# Fitting an antibody to a Scytonema SH3 domain-containing protein

Our target is an SH3 domain-containing protein from an unclassified Scytonema: MLGCPQYDTWYVFKNHVDIQPETSGSIAEVLVINAPSGLNVREQADTSARELGKIPNGSKVYVYGEGKDNDGLRWIQVKSNNWVASNGWVATEYLKILSVR

Our starting antibody Fv, numbered sequentially along each chain (H: for heavy, L: for light, no prefix for the target), is: VH: EVQLVESGGGLVQPGGSLRLSCAASGYNFNLGIINWVRQAPGKGLEWVGWIKVLKRKPTYAADFKRRFTFSLDTSKSTAYLQMNSLRAEDTAVYYCAKDPLSYSYDDDDEIVWGQGTLVTVSS VL: DIQLTQSPSSLSASVGDRVTITCSASQDVSILLNWYQQKPGKAPKVLIYFADRLQSGVPSRFSGSGSGTDFTLTISSLQPEDFATYYCQQIAYLPRTFGQGTKVEIK

Computed backbone of the complex, before any changes:
Amino acid sequence: MLGCPQYDTWYVFKNHVDIQPETSGSIAEVLVINAPSGLNVREQADTSARELGKIPNGSKVYVYGEGKDNDGLRWIQVKSNNWVASNGWVATEYLKILSVR
Amino acid sequence: EVQLVESGGGLVQPGGSLRLSCAASGYNFNLGIINWVRQAPGKGLEWVGWIKVLKRKPTYAADFKRRFTFSLDTSKSTAYLQMNSLRAEDTAVYYCAKDPLSYSYDDDDEIVWGQGTLVTVSS
Amino acid sequence: DIQLTQSPSSLSASVGDRVTITCSASQDVSILLNWYQQKPGKAPKVLIYFADRLQSGVPSRFSGSGSGTDFTLTISSLQPEDFATYYCQQIAYLPRTFGQGTKVEIK
Repeated sequence: MLGCPQYDTWYVFKNHVDIQPETSGSIAEVLVINAPSGLNVREQADTSARELGKIPNGSKVYVYGEGKDNDGLRWIQVKSNNWVASNGWVATEYLKILSVR
Repeated sequence: EVQLVESGGGLVQPGGSLRLSCAASGYNFNLGIINWVRQAPGKGLEWVGWIKVLKRKPTYAADFKRRFTFSLDTSKSTAYLQMNSLRAEDTAVYYCAKDPLSYSYDDDDEIVWGQGTLVTVSS
Repeated sequence: DIQLTQSPSSLSASVGDRVTITCSASQDVSILLNWYQQKPGKAPKVLIYFADRLQSGVPSRFSGSGSGTDFTLTISSLQPEDFATYYCQQIAYLPRTFGQGTKVEIK
């Protein structure tokens, strides 16, 4: 049970997920929703952390690793992509799971 | 099993006030977003605004920002729409609707509308 | 504001017909577009969300497609209960906006 992909899916949005461009080590594909000004990608899982860039609303991205609870929010990692050149953290309240890997 | 039920509509004179309720059940209300949408008789649908429940953060469409206020009673899983300085053009059926929960994989992750409540603003 | 233009504004069809309704957005909304059915005196009912995802409990004869600016709702074999008005809605930008509606009537 522990370490099963489908169990990791439920944990992913509470804990952790990973994204391309390099490997298929991601644990879910997600849709950015409810972020009409774009989804902030932050250097740390922290609302005061430096903003690295924004992923447009309606974008599909992969999430990676374990999630993190901080500032009353749940955070997950994204890796560098077409909109943000660095790995960073996004708030899961703006993500909808499309598929689990 | 997810349900939203609006209430509080009725007849009110121009310049009057009215508070609508949207009682929600069958999902985690605190993680949701409640939209308000209206439809004037014989007309299309118009988004009034939304409130993000967890942050208690409302956003209004520009035409309603000064006269309409969203609020919440999370202990009752209820959203409110306070309407002030009502005009004849505010006559409409008012709906509340929930968005899909943004970080849920569960079946309670669906869009649901209430049945609507009619507001008539007339002398 | 993003304008959504539905085509046609109305149509007449017979039971069993294949019906196609389009929705064009004035700018790119990605897949953040929903379809609703509304019968007279009733609340709108969600059919499709995120362009092509079927809402739970909606018959499989309904389908959605599209991305960006051009979207289609298809009813593969029209049933008596499908005579209604259909709306698209974009949820990518604020204010959220609806198409003007497409009325589907009995021929």

All the structures and effects on binding you will meet here are computed, not measured.

## Around Asn34, Glu93 and Gly58

Trial 1 is H:I33H/H:S102Y/L:F50L. H:Ile33 rests against the target's Asn34, H:Ser102 hydrogen-bonds to the Glu93 backbone, and L:Phe50 covers Leu31, Ile33 and Lys96. The variant ranks lower than the start. It yields no reliable binding pose, so we cannot tell which mutation matters.

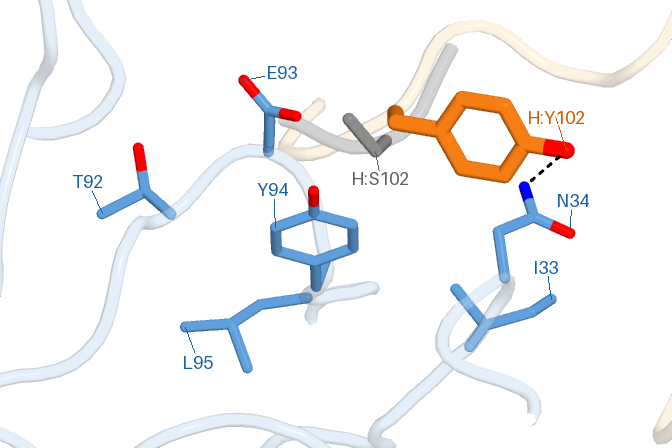
Here is H:S102Y near Thr92, Glu93 and Tyr94, with the old side chain gray, the new one orange and target residues blue. Here and below, any dashes link polar atoms that lie close in one sampled model; some don't hold up in repeat predictions, and the text doesn't count them.

Trial 2, H:I33V/L:L32F, trims that same neighbor of Asn34 and enlarges L:Leu32, which meets Leu31, Asn57 and Gly58. Predicted binding is weaker than for the start. The pose is uncertain, though a ring may be too bulky for the leucine's place.

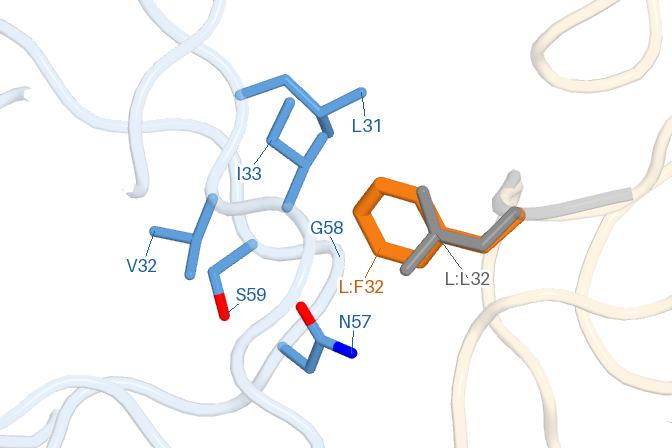
L:L32F is overlaid on the earlier pose beside Leu31, Asn57 and Gly58.

Trial 3 is H:D99R/H:Y103T/L:L32F. Besides the same leucine, it replaces H:Asp99, which grazes Asn34, and H:Tyr103, which lies against Phe13, Thr92 and Glu93. It comes out far behind the start in the prediction. We have no dependable pose, so the lost aromatic surface and the reversed charge are only suspects.

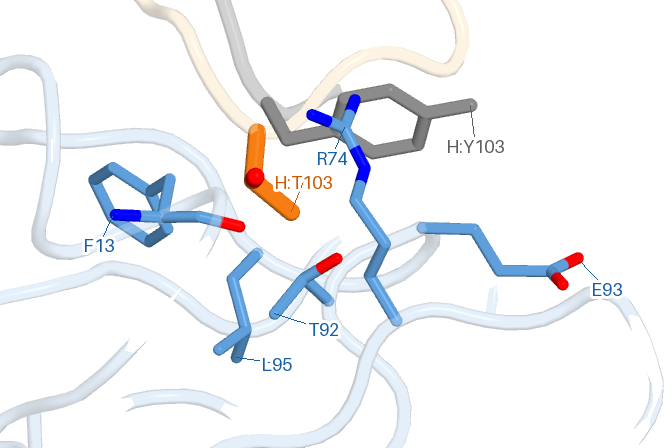
H:Y103T is overlaid on the earlier pose near Phe13, Thr92 and Glu93.

Trial 4, H:S102P/H:S104T, changes two CDR-H3 serines: the first bonds to the Glu93 backbone, and the second uses its own backbone to bond to Lys96. The variant ranks higher and becomes the current lead. The pose shifts, with H:Pro102 against Glu93, H:Thr104 hydrogen-bonded to Lys96 and H:Tyr105 reaching Ser99. Proline may steady a useful loop shape, but we cannot separate the two mutations.

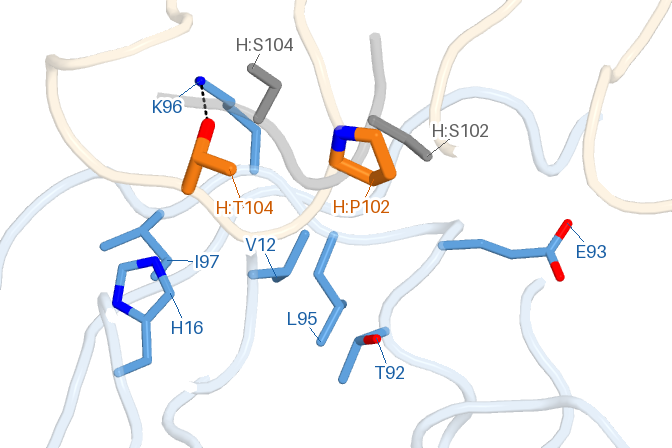
H:S102P/H:S104T appears with Glu93, Leu95 and Lys96.

In trial 5 we have H:L101I/H:D108N/L:S30R. H:Leu101 brushes Lys96, H:Asp108 has no lasting partner, and L:Ser30 hydrogen-bonds to the Gly58 backbone. This is expected to be a much weaker binder than the current lead. No clear pose emerges; perhaps arginine is too large to sit so close to the target's backbone.

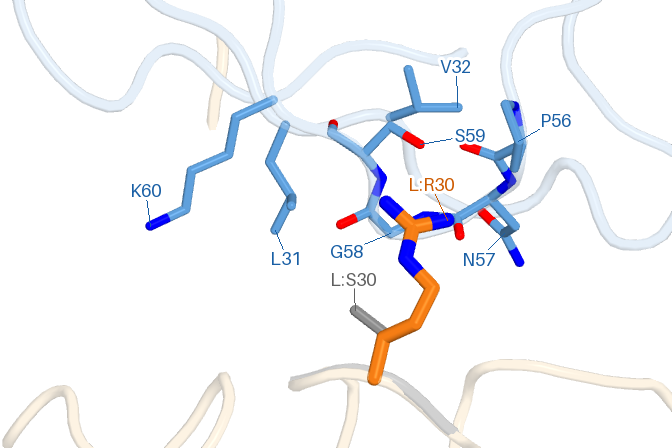
L:S30R is overlaid on the earlier pose near Asn57, Gly58 and Lys60.

Trial 6 is H:L101R/H:P102S/H:Y103A. The leucine skims Lys96 and the proline touches Glu93, while H:Tyr103 now contacts Val12, Thr92, Leu95 and Ile97 and pairs backbone to backbone with Leu95. Predicted binding is far weaker. Without a trustworthy pose, we can only infer that removing the ring, loosening the loop or placing a positive charge near Lys96 is costly.

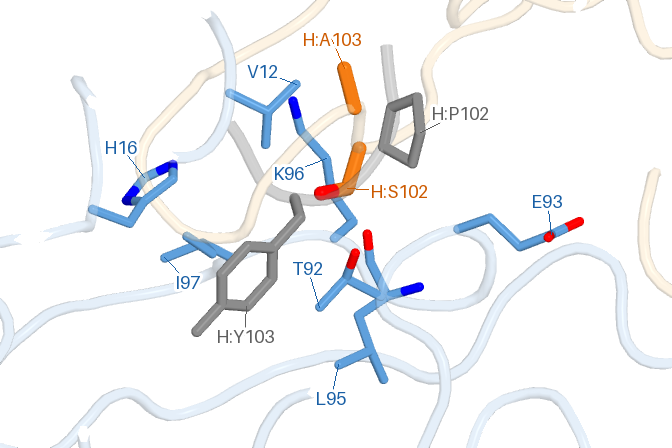
H:P102S/H:Y103A is overlaid on the earlier pose by Glu93, Leu95 and Ile97.

## The heavy chain facing Asn34

Trial 7 brings H:I33V/H:K52R/L:S30A. Both heavy-chain residues lightly touch Asn34, the lysine also grazes Glu93 and Tyr94, and the serine bonds to Gly58. The variant is predicted to bind more tightly, and all three mutations enter the current lead. H:Arg52 hydrogen-bonds to the Asn34 backbone, H:Val33 stays marginal, and L:Ala30 touches Gly58 without the bond. The H:Leu101 backbone also gains a bond to Lys96. Arginine's reach and hydrogen-bond donors plausibly help, and seeing valine accepted here points to L:L32F as the likelier problem in trial 2.

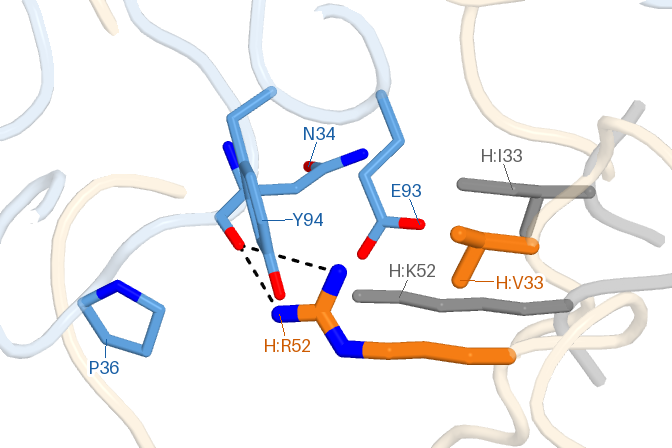
H:I33V/H:K52R is shown with Asn34, Pro36, Glu93 and Tyr94.

Trial 8, H:L31Y/H:R52Y/H:D99F, puts aromatic rings in place of that arginine and of residues that only skim Thr9 and Asn34, respectively. It ranks far lower. The pose is unresolved, but crowding and the loss of arginine's backbone bond are both plausible reasons.

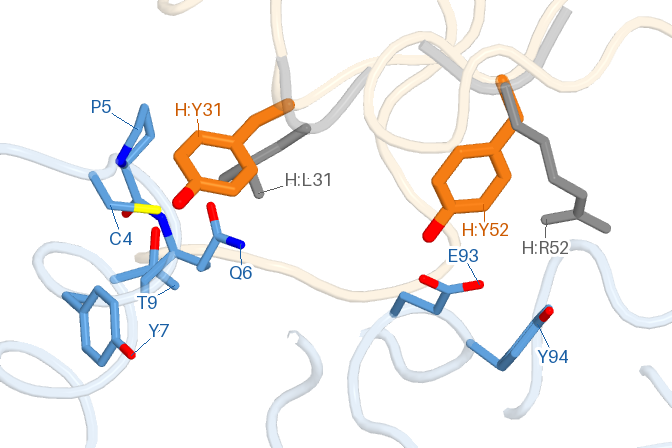
H:L31Y/H:R52Y is overlaid on the earlier pose near Thr9, Glu93 and Tyr94.

## The Leu95 strand and the Asn57 loop

Trial 9 is H:Y103F/L:L32V. The tyrosine lies against Phe13, Thr92, Leu95 and Ile97, and the leucine against Asn57 and Gly58. The prediction puts this variant far behind. H:Phe103 keeps the Leu95 backbone bond but trades Phe13 for Val63 and Ile76, L:Val32 hardly reaches Gly58, and H:Leu101 loses its Lys96 bond. L:Arg53 gains contact with Leu98, apparently too little to offset a resettled ring or a shortened side chain.

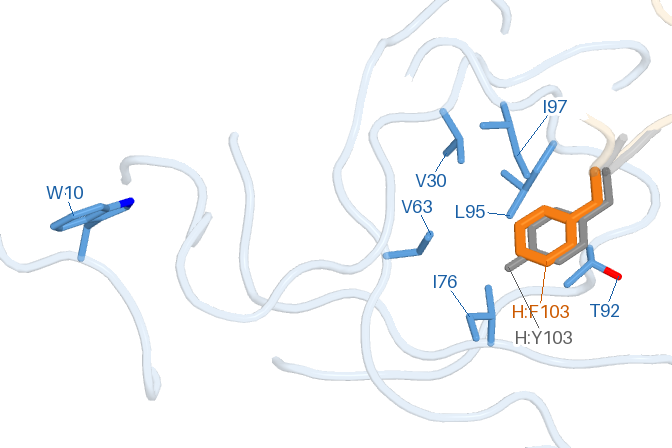
H:Y103F sits among Val63, Ile76, Thr92, Leu95 and Ile97.

Trial 10, H:Y103R/L:A92L, replaces the same tyrosine along with an alanine whose backbone bonds to Asn57. It is predicted to bind much more weakly. There is no reliable pose to inspect, though a charged side chain seems poorly suited to the hydrophobic Leu95 and Ile97.

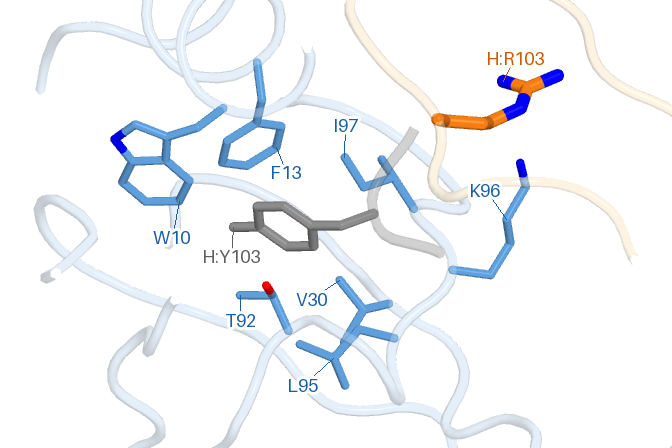
H:Y103R is overlaid on the earlier pose near Phe13, Leu95 and Ile97.

Trial 11 is L:L32V/L:R96Y, changing the leucine on Asn57 and Gly58 and an arginine that hydrogen-bonds to Asn34. It ranks far below the current lead. Valine keeps only Gly58, tyrosine merely brushes Asn34 and Pro36, and the H:Leu101 bond to Lys96 disappears. New contacts arise elsewhere with Pro36, Tyr94 and Asn57, but they do not seem to make up for those losses.

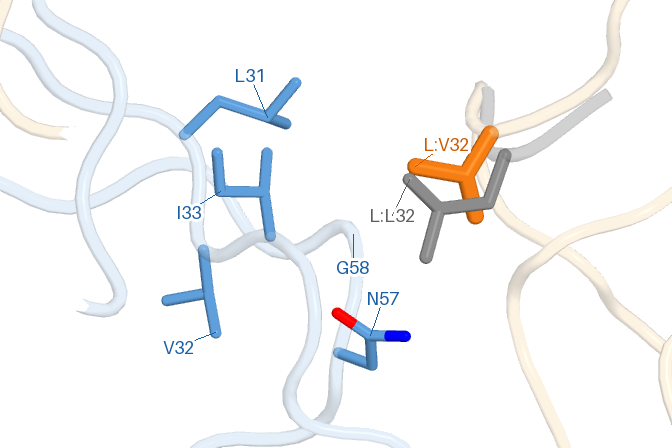
L:L32V is shown beside Leu31, Asn57 and Gly58.

## Along Glu93 and Lys96

Trial 12 is H:L101Y/H:P102N/H:T104W. The leucine and threonine both hydrogen-bond to Lys96, and the proline rests on Glu93. We get a far weaker predicted binder. The pose shifts: H:Trp104 spreads over Thr9, Phe13, Arg74, Thr92 and Ile97, H:Asn102 moves to Lys96 and Ile97, and H:Tyr101 scarcely meets Lys96. H:Tyr103 loses Thr92 and Leu95, backbone bond included, which suggests that tryptophan competes for its site.

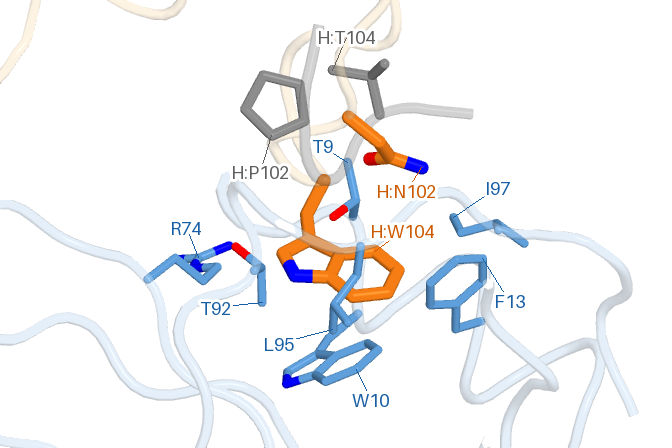
H:P102N/H:T104W appears near Phe13, Arg74, Thr92 and Ile97, with the old binder overlaid on the new pose.

Trial 13 gives us H:K55R/H:Y105S/H:D107P. H:Lys55 forms a salt bridge with Glu93 and a hydrogen bond with Tyr94, H:Tyr105 covers Ile97, Leu98 and Val100, and H:Asp107 has no stable contact. The variant ranks lower. H:Arg55 keeps the salt bridge and lies against Leu73 and Tyr94, and its CDR-H2 neighbors gain contacts too. But H:Ser105 hardly reaches the target, and H:Leu101 and H:Thr104 lose bonds to Lys96, so the cost probably lies in CDR-H3.

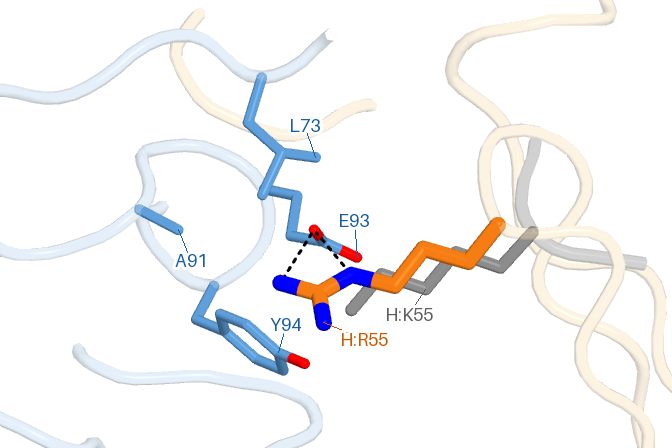
H:K55R is shown with Leu73, Glu93 and Tyr94.

Trial 14, H:P102N/H:Y103F, alters the proline on Glu93 and the tyrosine along Leu95. Predicted binding is much weaker. Asparagine bonds to the Glu93 backbone, and phenylalanine keeps the tyrosine's contacts while adding Thr9 and Trp10, although H:Leu101 loses its Lys96 bond. These contacts do not readily explain so large a drop.

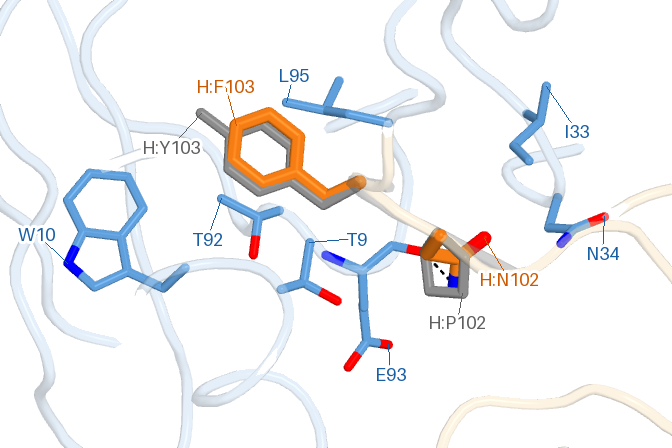
H:P102N/H:Y103F appears with Thr9, Trp10, Glu93 and Leu95.

Trial 15 is H:K55R/H:P100L/L:R53S. The lysine holds Glu93 and Tyr94, while H:Pro100 just grazes Ile33 and L:Arg53 grazes Leu98. This one comes out ahead in the prediction and becomes the current lead. H:Arg55 keeps both the salt bridge and the hydrogen bond while adding Leu73, and H:Leu100 leans on Lys96. Elsewhere, H:Trp50 reaches Pro36, H:Arg52 meets Tyr94 and H:Asp108 forms a salt bridge with Lys14, though H:Thr104 loses a Lys96 bond. Since trial 13 also contains H:K55R, the accompanying mutations likely decide the difference.

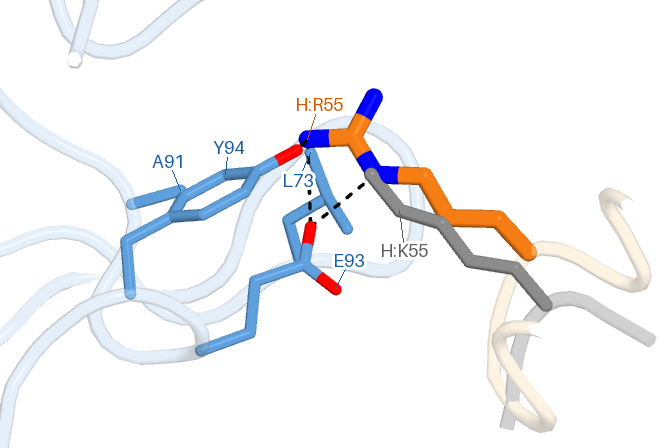
H:K55R is seen among Leu73, Ala91, Glu93 and Tyr94.

## Near Ile97 and Leu73

Trial 16 is H:Y105H/L:A92L. By now the tyrosine only brushes Val17 and Ile97, and the alanine's backbone still bonds to Asn57. The variant is expected to be a far weaker binder. Histidine settles on Ile97 and leucine on Asn57, keeping the bond, but L:Leu32 loses Asn57 and the Lys14 salt bridge breaks. The larger L:Leu92 may displace a useful neighbor, which would also fit trial 10.

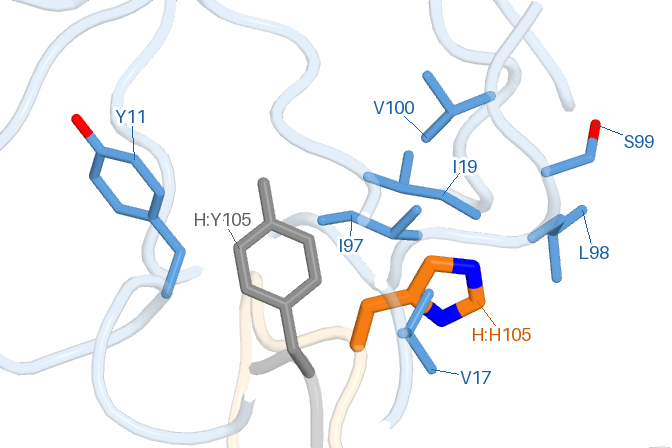
H:Y105H is shown near Val17, Ile97 and Val100.

Trial 17 is H:R52M/H:L54Q/H:D107Q. The arginine bonds to Asn34 and touches Tyr94, the leucine skims Gly72 and Leu73, and the aspartate has no regular partner. Predicted binding is about the same, and the current lead stays. H:Met52 keeps Tyr94 without the Asn34 bond, and the glutamines make little or no contact. So that bond may be dispensable when a long, flexible side chain still covers Tyr94.

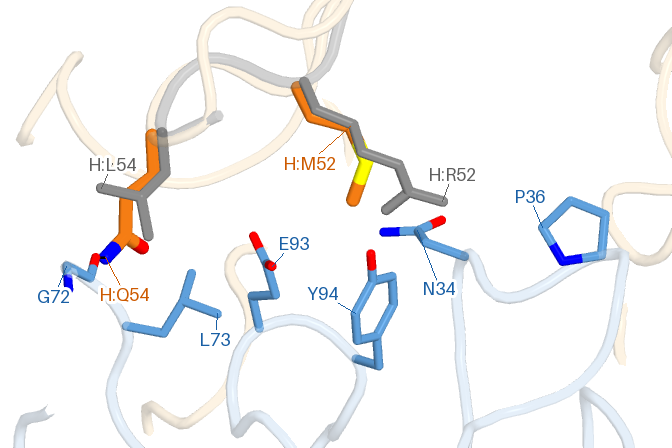
H:R52M/H:L54Q appears with Asn34, Gly72, Leu73 and Tyr94.

## What this target wants from a binder

The best design overall comes from trial 15. It carries H:I33V/H:K52R/H:K55R/H:P100L/H:S102P/H:S104T/L:S30A/L:R53S and ranks far higher than the start, with a confidently predicted interface.

Its sequence is: VH: EVQLVESGGGLVQPGGSLRLSCAASGYNFNLGVINWVRQAPGKGLEWVGWIRVLRRKPTYAADFKRRFTFSLDTSKSTAYLQMNSLRAEDTAVYYCAKDLLPYTYDDDDEIVWGQGTLVTVSS VL: DIQLTQSPSSLSASVGDRVTITCSASQDVAILLNWYQQKPGKAPKVLIYFADSLQSGVPSRFSGSGSGTDFTLTISSLQPEDFATYYCQQIAYLPRTFGQGTKVEIK

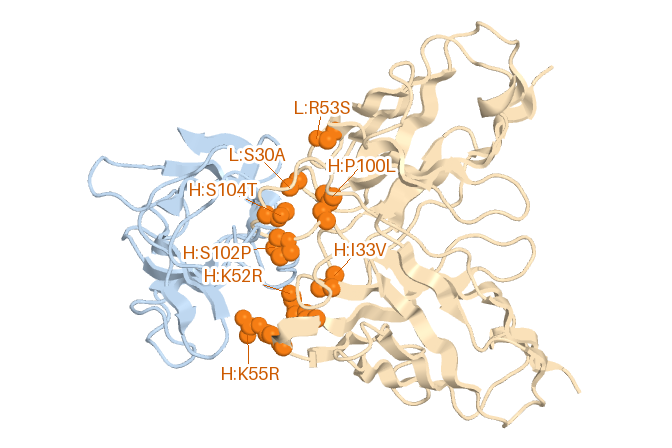
The whole final complex shows the target in pale blue, the binder in pale orange and side chains that differ from the start as orange spheres.

What should we take away? Mutations always come in groups here, so lessons about single positions are inferences. The predictions favor a CDR-H3 that follows the target from Thr92 to Ile97, with H:Pro102 on Glu93 and H:Tyr103 supplying both a ring and a backbone bond to Leu95. Every variant replacing that tyrosine ranks far lower, even with phenylalanine. Lys96 is best surrounded by the hydrophobic H:Leu100 and L:Phe50, the H:Leu101 backbone and the acidic H:Asp109.

Around that center, the predictions favor complementary charges, with H:Arg55 at Glu93 and H:Asp108 at Lys14, and a long, flexible side chain like H:Arg52 beside Tyr94. Asn34 takes packing from H:Trp50 and a hydrogen bond from L:Arg96. Near Asn57 and Gly58, the preferred arrangement is the small L:Ala30 and L:Ala92 together with L:Leu32, where neither phenylalanine nor valine variants fare well.

The changes to avoid, by these predictions, are added bulk beside Asn57 and Gly58, extra rings around Asn34, and anything that unseats H:Tyr103, even if it brings new contacts of its own.